# Minibinder substitutions against FliT

The target is the flagellar protein FliT from Gammaproteobacteria.

Target sequence: MSVGVWKPGGDAESRVVSPVLLDRFRQLANELSGAVDAGMLDAAELANENWVMTAGPTAWEAARALDSDTAISLVRLFTLLEEQVSGWEAGNKSPVISLVKILKERGDLEADLRKWIKSNTKNRYLPNGSAL

Starting binder sequence: PPLLTDEEFDEIADVIDRSDKEMQRRLWAIKDSVPYEEINDRTADEVNKRVIEEYKANGAEGSSEEDRETMERLWEKVQ

A model of the two together, with the target as the first chain:
């Protein structure tokens, strides 16, 4: 409709996760690197970006450009952030749901990752977006 | 509430994981066919019923007896 007013990543009313923000989260996920304790991460730098946890699937279209290994590391990051870091609660709009959908479409969702997610979350919507 | 429990949804997902890649993609596509905004207790039951139907029609061959028994039990429960 109003094509001339579209601004990715800058509109608070229709916030999207920009490639720049994805890269910042990728760097944070690299700090996690195999850990299961997100409390050791320096998430304070990104504390103002916790809105991504409730933005929903349309905000995550830029993630389709990520390679699967990066998407997997972001899945691990956001799973642990929700469970372990106050202020990063997600529910049914978790980024994990969007990233897992991308992995499923590629045939890159391995059973080990799905089981890891379920072992590391109390969020009943993970990883599929269906509590059901 | 849905007819199937969270644990039973996980049992379905486990059967999908043990299927070959082609069947995995088919069953996940059915499970993901309901738009995120439309997922509720009723649509989740309907989707999982469709997953079980597809499994029974095309995926049971080559499955373990345990997986077939699981899907049959869940089929009866979701009716």
């Amino acid at each position: 409709m109003s094509v001339g007013v579209w601004k990715p990543g800058g509109d608070a009313e229709s916030r999207v996760v920009s490639p720049v923000l994805l890269d910042r989260f990728r760097q944070l996920a690299n700090e996690l690197s195999g850990a299961v304790d997100a409390g050791m991460l320096d998430a304070a730098e990104l504390a103002n970006e916790n809105w991504v946890m409730t933005a929903g699937p349309t905000a995550w279209e830029a993630a389709r450009a990520l390679d699967s290994d990066t998407a997997i590391s972001l899945v691990r990051l956001f799973t642990l952030l929700e469970e372990q870091v106050s202020g990063w609660e997600a529910g049914n709009k978790s980024p994990v749901i969007s990233l897992v959908k991308i992995l499923k479409e590629r045939g890159d969702l391995e059973a080990d990752l799905r089981k890891w997610i379920k072992s590391n979350t109390k969020n009943r919507y993970l990883p599929n977006g269906s509590a059901l | 509430p849905p007819l199937l429990t969270d644990e039973e949804f996980d049992e379905i997902a486990d059967v999908i994981d043990r299927s070959d890649k082609e069947m995995q993609r088919r069953l996940w596509a059915i499970k993901d066919s309901v738009p995120y905004e439309e997922i509720n207790d009723r649509t989740a039951d309907e989707v999982n019923k469709r997953v079980i139907e597809e499994y029974k029609a095309n995926g049971a061959e080559g499955s373990s007896e345990e997986d077939r028994e699981t899907m049959e039990r869940l089929w009866e429960k979701v009716q």

All structures here are computed, and the effects on binding are predictions that no experiment has tested.

## D10P

What does proline do at position 10, in the binder's first helix? Predicted affinity falls. Asp10 forms a salt bridge with target Lys118, whereas the mutant cannot be placed reliably on FliT. Proline removes the charge and may also distort the helix.

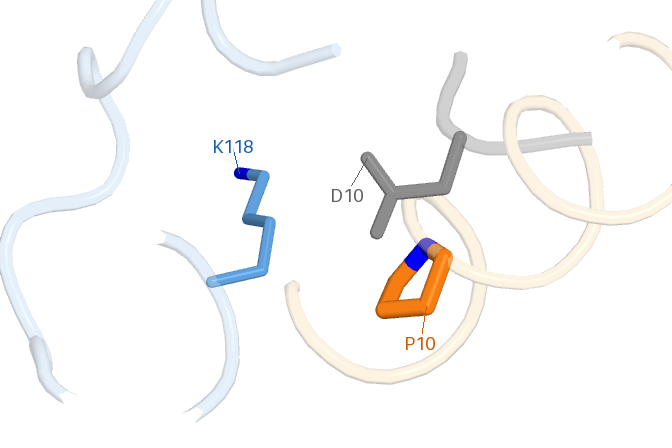
D10P near target Lys118, with the old side chain gray, the new one orange and target residues blue. Only one of the repeated predictions is pictured each time, with dashes for its possible hydrogen bonds; the discussion ignores those that don't recur across predictions.

## D10Q

How does glutamine fare there? This mutant is also predicted to bind more weakly, and its position is uncertain. Glutamine suits helices but cannot form the salt bridge to target Lys118, which suggests that the charge itself matters.

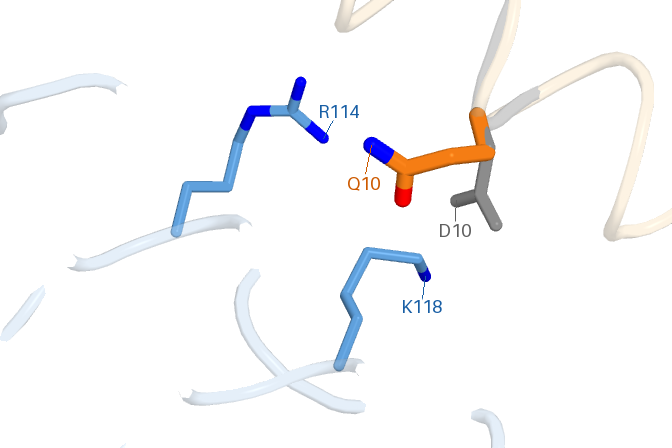
D10Q overlaid on the parent's pose, with target Arg114 and Lys118.

## K21Y

What happens with tyrosine at position 21, in the second helix? Predicted affinity drops. Lys21 only grazes target Gly107 and Glu110, yet the mutant has no dependable binding mode. A positive charge may be useful beside this acidic target loop.

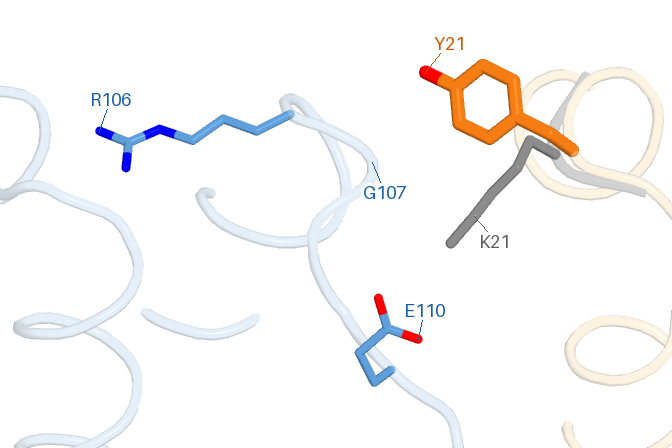
K21Y overlaid on the parent's pose, with target Arg106, Gly107 and Glu110.

## D10T/D14Y

What comes of replacing these two first-helix aspartates together? The mutant is predicted to bind more weakly. Asp10 pairs with target Lys118 and Asp14 with target Arg114, and without them the placement is doubtful. Lost charge is a plausible cause, though the substitutions cannot be judged separately.

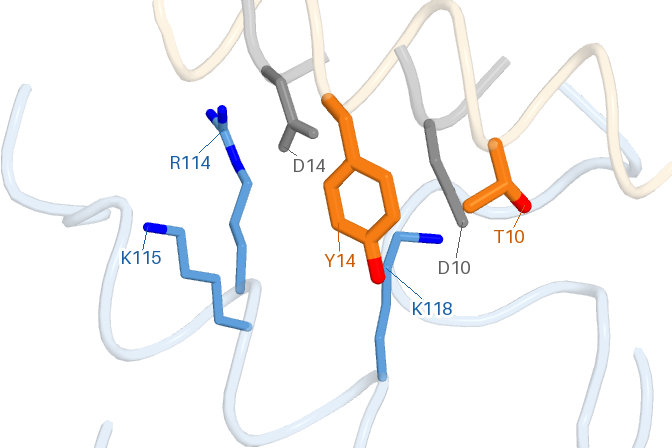
D10T/D14Y with target Arg114, Lys115 and Lys118.

## D17K

What if the charge at position 17, in the first helix, is reversed? Predicted affinity falls. Asp17 lies against target Ala111 and forms a salt bridge with target Arg114. Lysine would probably repel that arginine, and the model settles on no clear arrangement.

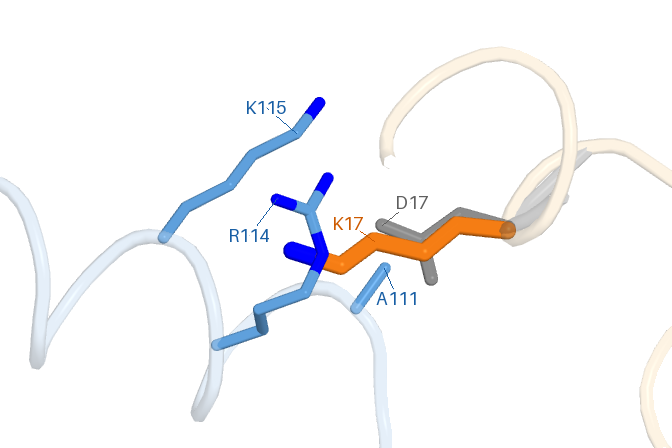
D17K overlaid on the parent's pose, with target Ala111, Arg114 and Lys115.

## D6E/A44R

How do these substitutions in the first and third helices compare with the parent sequence? Predicted affinity is about the same. Glu6 does not keep Asp6's salt bridge to target Arg124. Arg44 brushes target Ser130 and Ala131, where Ala44 brushed Leu132, and binder Arg25 gains contact with target Glu105. These shifts may be minor or may cancel, and neither substitution is kept.

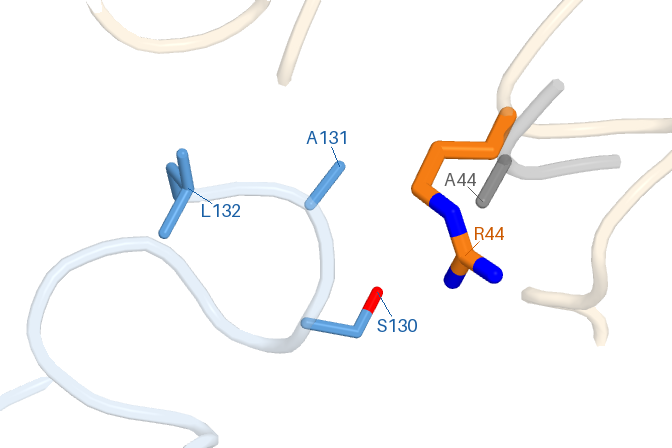
A44R with target Ser130, Ala131 and Leu132.

## K21L

What does leucine do at position 21? Binding is predicted to weaken. Lysine's light contact with target Gly107 and Glu110 again gives way to an uncertain pose. Both tyrosine and leucine remove the positive charge, a possible common cause that such faint contacts cannot establish.

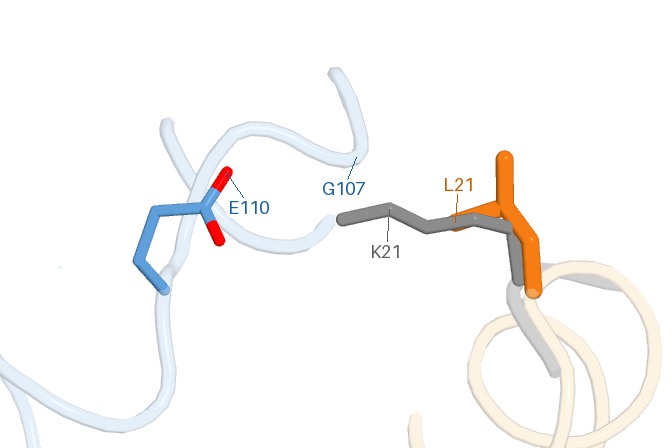
K21L overlaid on the parent's pose, with target Gly107 and Glu110.

## W28M

What is the effect of methionine at position 28, in the second helix? Predicted affinity declines. Trp28 rests against target Lys104, Arg114 and Asn128, while the mutant cannot be docked with confidence. A flexible methionine probably offers these long side chains less support than a broad aromatic ring.

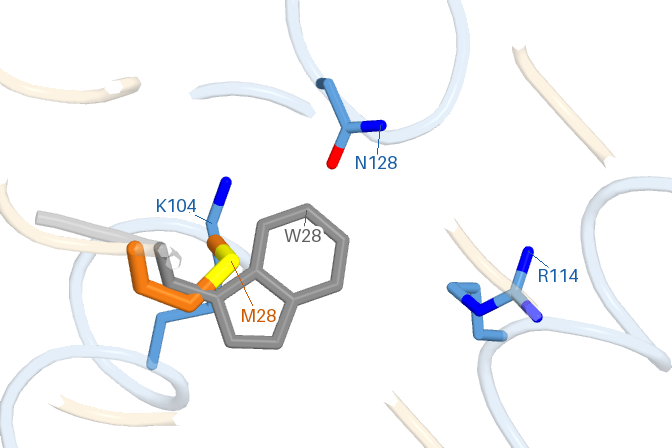
W28M overlaid on the parent's pose, with target Lys104, Arg114 and Asn128.

## D17L

How does leucine fare at position 17? Predicted affinity rises. Leu17 gives up the salt bridge to target Arg114 but still touches that residue and Ala111, and it also reaches target Leu109. Binder Trp28 loses its contact with Arg114. The site seems to reward nonpolar packing more than charge pairing, and D17L joins the parent sequence.

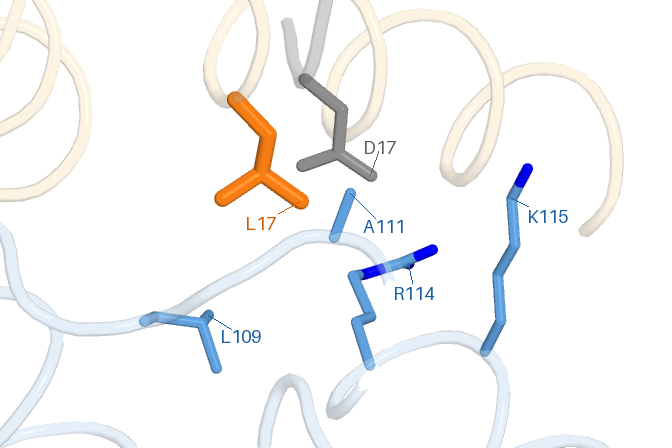
D17L with target Leu109, Ala111, Arg114 and Lys115.

## D6R/D10E

What follows from this pair of first-helix substitutions? Predicted affinity hardly moves. Arg6 makes no lasting contact, so the bridge to target Arg124 is lost. Glu10 keeps the salt bridges that Asp10 now makes with target Arg114 and Lys118, and also lies against Lys118. This fits a need for an acid of either length at position 10. The parent sequence stays as it is.

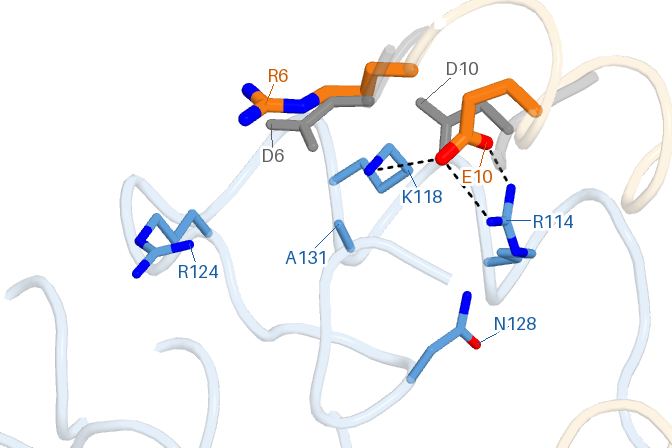
D6R/D10E with target Arg114, Lys118 and Arg124.

## D20P/D32M

What happens with proline in the loop before the second helix and methionine within that helix? The mutant is predicted to bind much more tightly. Asp32's salt bridge to target Lys104 gives way to Met32 nestling against target Lys101 and Lys104, probably along their hydrocarbon stems. Position 20 has no stable target contact before or after, though proline may stiffen the loop.

Elsewhere, binder Arg25 gains contact with target Gly107, and binder Tyr36 loses touch with target Pro57. Neither substitution can take sole credit, and both enter the parent sequence.

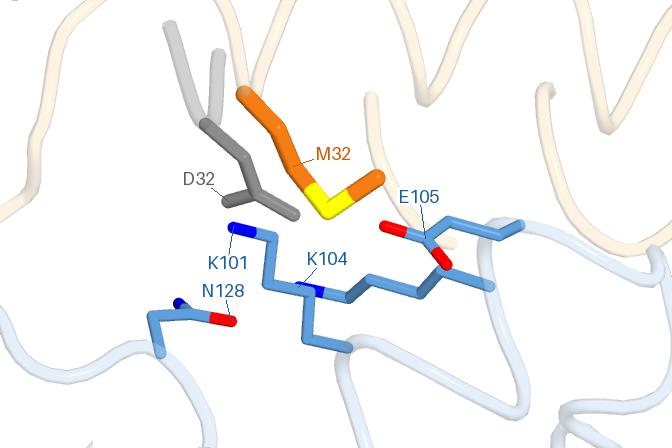
D32M with target Lys101, Lys104, Glu105 and Asn128.

## Y36F

What does removing the hydroxyl do at position 36, in the loop after the second helix? Predicted affinity falls. Tyr36 hydrogen-bonds to the backbone of target Asn92 and touches Asn92, Ile97 and Gly129. Phe36 loses that bond and the Ile97 contact while picking up target Tyr125 and Ser130. The hydroxyl appears to anchor the ring.

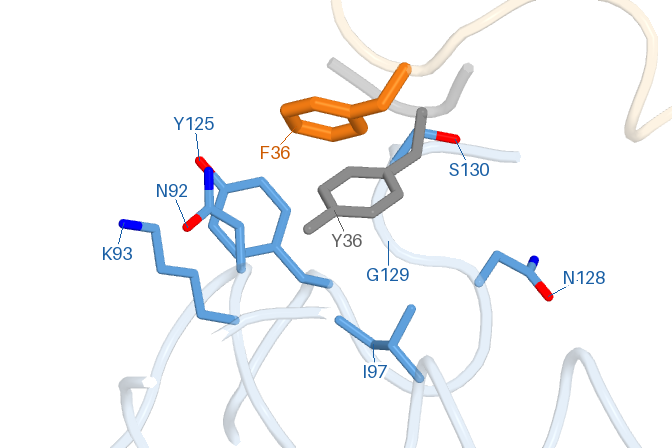
Y36F with target Asn92, Ile97, Tyr125, Gly129 and Ser130.

## D14N/N40F

How does asparagine in the first helix combine with phenylalanine in the loop before the third? The mutant is predicted to bind more weakly. Asn14 only skims target Arg114, as Asp14 does in this parent, and Phe40 loses Asn40's faint contact with target Leu132. These small contact changes do not explain the result.

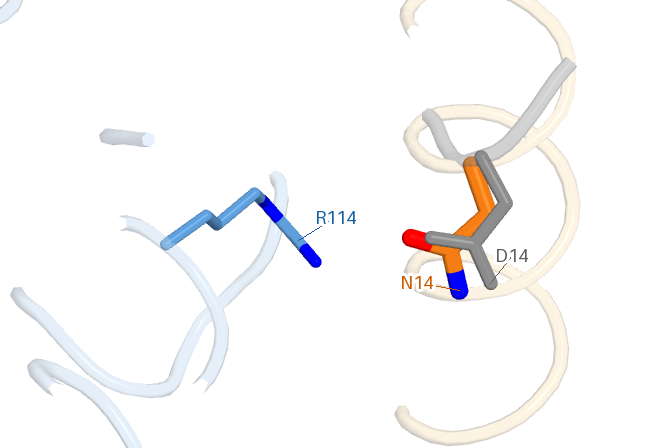
D14N with target Arg114.

## A13E

What does glutamate do at position 13, in the first helix? Predicted affinity rises. Ala13 simply rests against target Arg114. Glu13 keeps that contact and adds a salt bridge to Arg114 and a hydrogen bond to target Asn128. Its length and charge seem well matched to both partners, so A13E is carried forward.

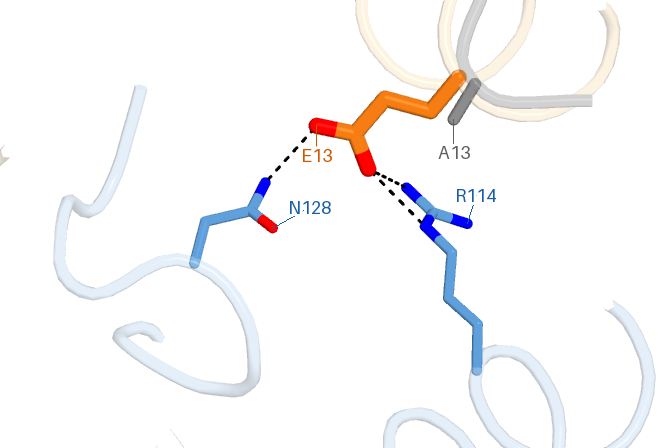
A13E with target Arg114 and Asn128.

## E13W/M32D

What if position 13 becomes tryptophan while position 32 returns to aspartate? Predicted affinity falls sharply. Trp13 touches target Leu109, Arg114, Pro127 and Asn128 but loses glutamate's salt bridge and hydrogen bond. Asp32 trades methionine's packing for the earlier bridge to target Lys104.

Binder Asp10 also loses its bridge to target Lys118, and binder Arg25 parts from target Arg106 and Gly107. Either substitution, or both, could be responsible.

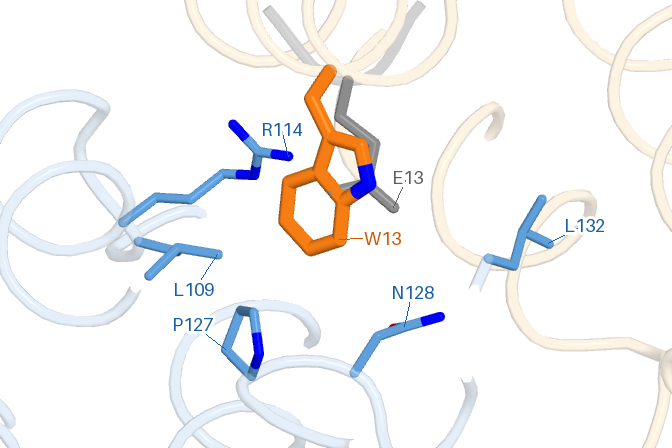
E13W with target Leu109, Arg114, Pro127 and Asn128.

## P2T/L17H

How do threonine near the binder's N-terminus and histidine at position 17 fare? Binding is predicted to be far weaker, and the pose is unreliable. Pro2 only grazes target Leu132, whereas Leu17 sits against target Leu109, Ala111 and Arg114. The polar histidine is therefore the likelier cause, though it is not tested alone.

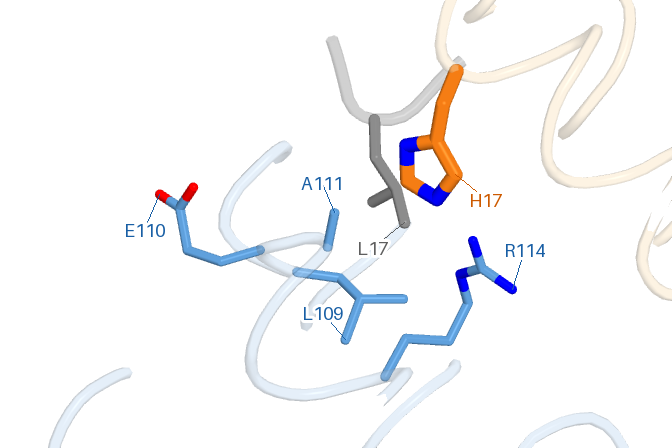
L17H with target Leu109, Glu110, Ala111 and Arg114.

## D6Y/L17D

What comes of tyrosine at position 6 with aspartate restored at 17? Predicted affinity drops steeply, and the mutant's placement is uncertain. Asp6 has no persistent target contact in this parent, so suspicion falls on losing Leu17's fit against target Leu109, Ala111 and Arg114. A contribution from Tyr6 cannot be excluded.

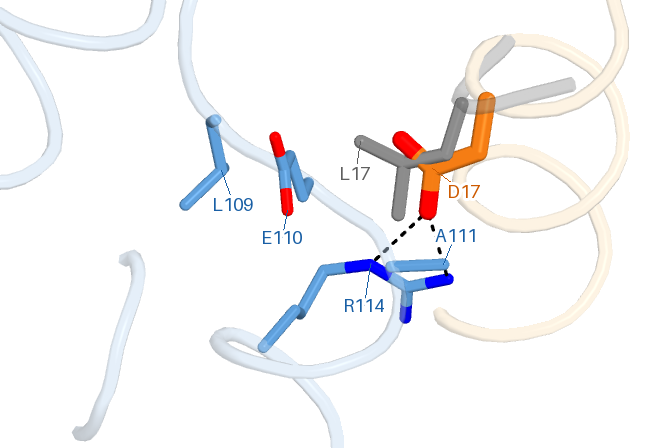
L17D with target Leu109, Glu110, Ala111 and Arg114.

## L17K

What does lysine alone do in place of Leu17? The mutant is predicted to bind much more weakly, with no trustworthy pose. It would put a charge beside nonpolar target Leu109 and Ala111 and near positive Arg114. This single substitution supports the inference that the site prefers a hydrophobic side chain.

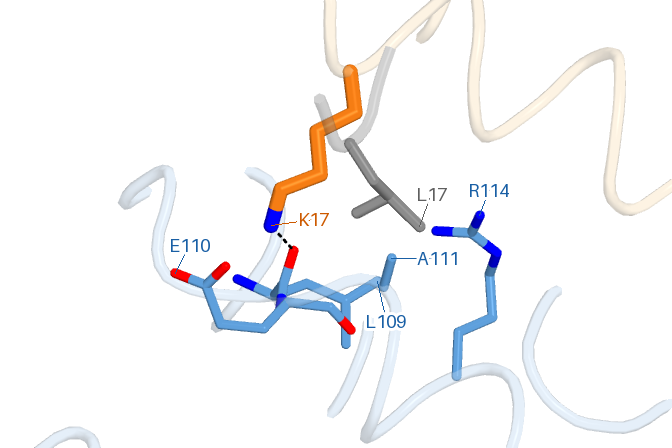
L17K with target Leu109, Glu110, Ala111 and Arg114.

## The resulting design

The best design carries A13E/D17L/D20P/D32M. It is predicted to bind far more tightly than the starting binder, and its interface is modeled with confidence.

Final binder sequence: PPLLTDEEFDEIEDVILRSPKEMQRRLWAIKMSVPYEEINDRTADEVNKRVIEEYKANGAEGSSEEDRETMERLWEKVQ

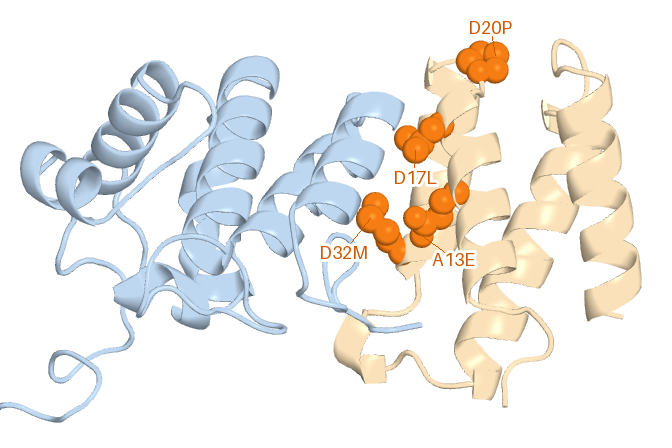
The final complex, with FliT pale blue, the binder pale orange and side chains that differ from the start as orange spheres.

## What FliT wants from a binder

Along the binder's first helix, the predictions favor acids facing target Arg114 and Lys118: aspartate or glutamate at 10, glutamate at 13 and, less certainly, aspartate at 14. Position 17 is best served by leucine, which reaches target Leu109 and Ala111.

In the second helix, they favor Trp28 and Met32 against target Lys104, with the methionine also meeting Lys101. Met32's benefit is seen only together with Pro20. Binder Lys21 pairs with target Asp108 in the final model, and binder Arg25 hydrogen-bonds to the backbone of target Glu105. In the following loop, Tyr36 is preferred with its hydroxyl reaching the backbone of target Asn92. Binder Phe9 and Ile39 cover target Leu132, though neither is varied.

The predictions argue against a neutral residue at 10, a charged or polar one at 17, tyrosine or leucine at 21, methionine at 28 and phenylalanine at 36. A nearby target lysine or arginine does not always call for an acid: at 17, and probably at 32, the models favor nonpolar packing over a salt bridge.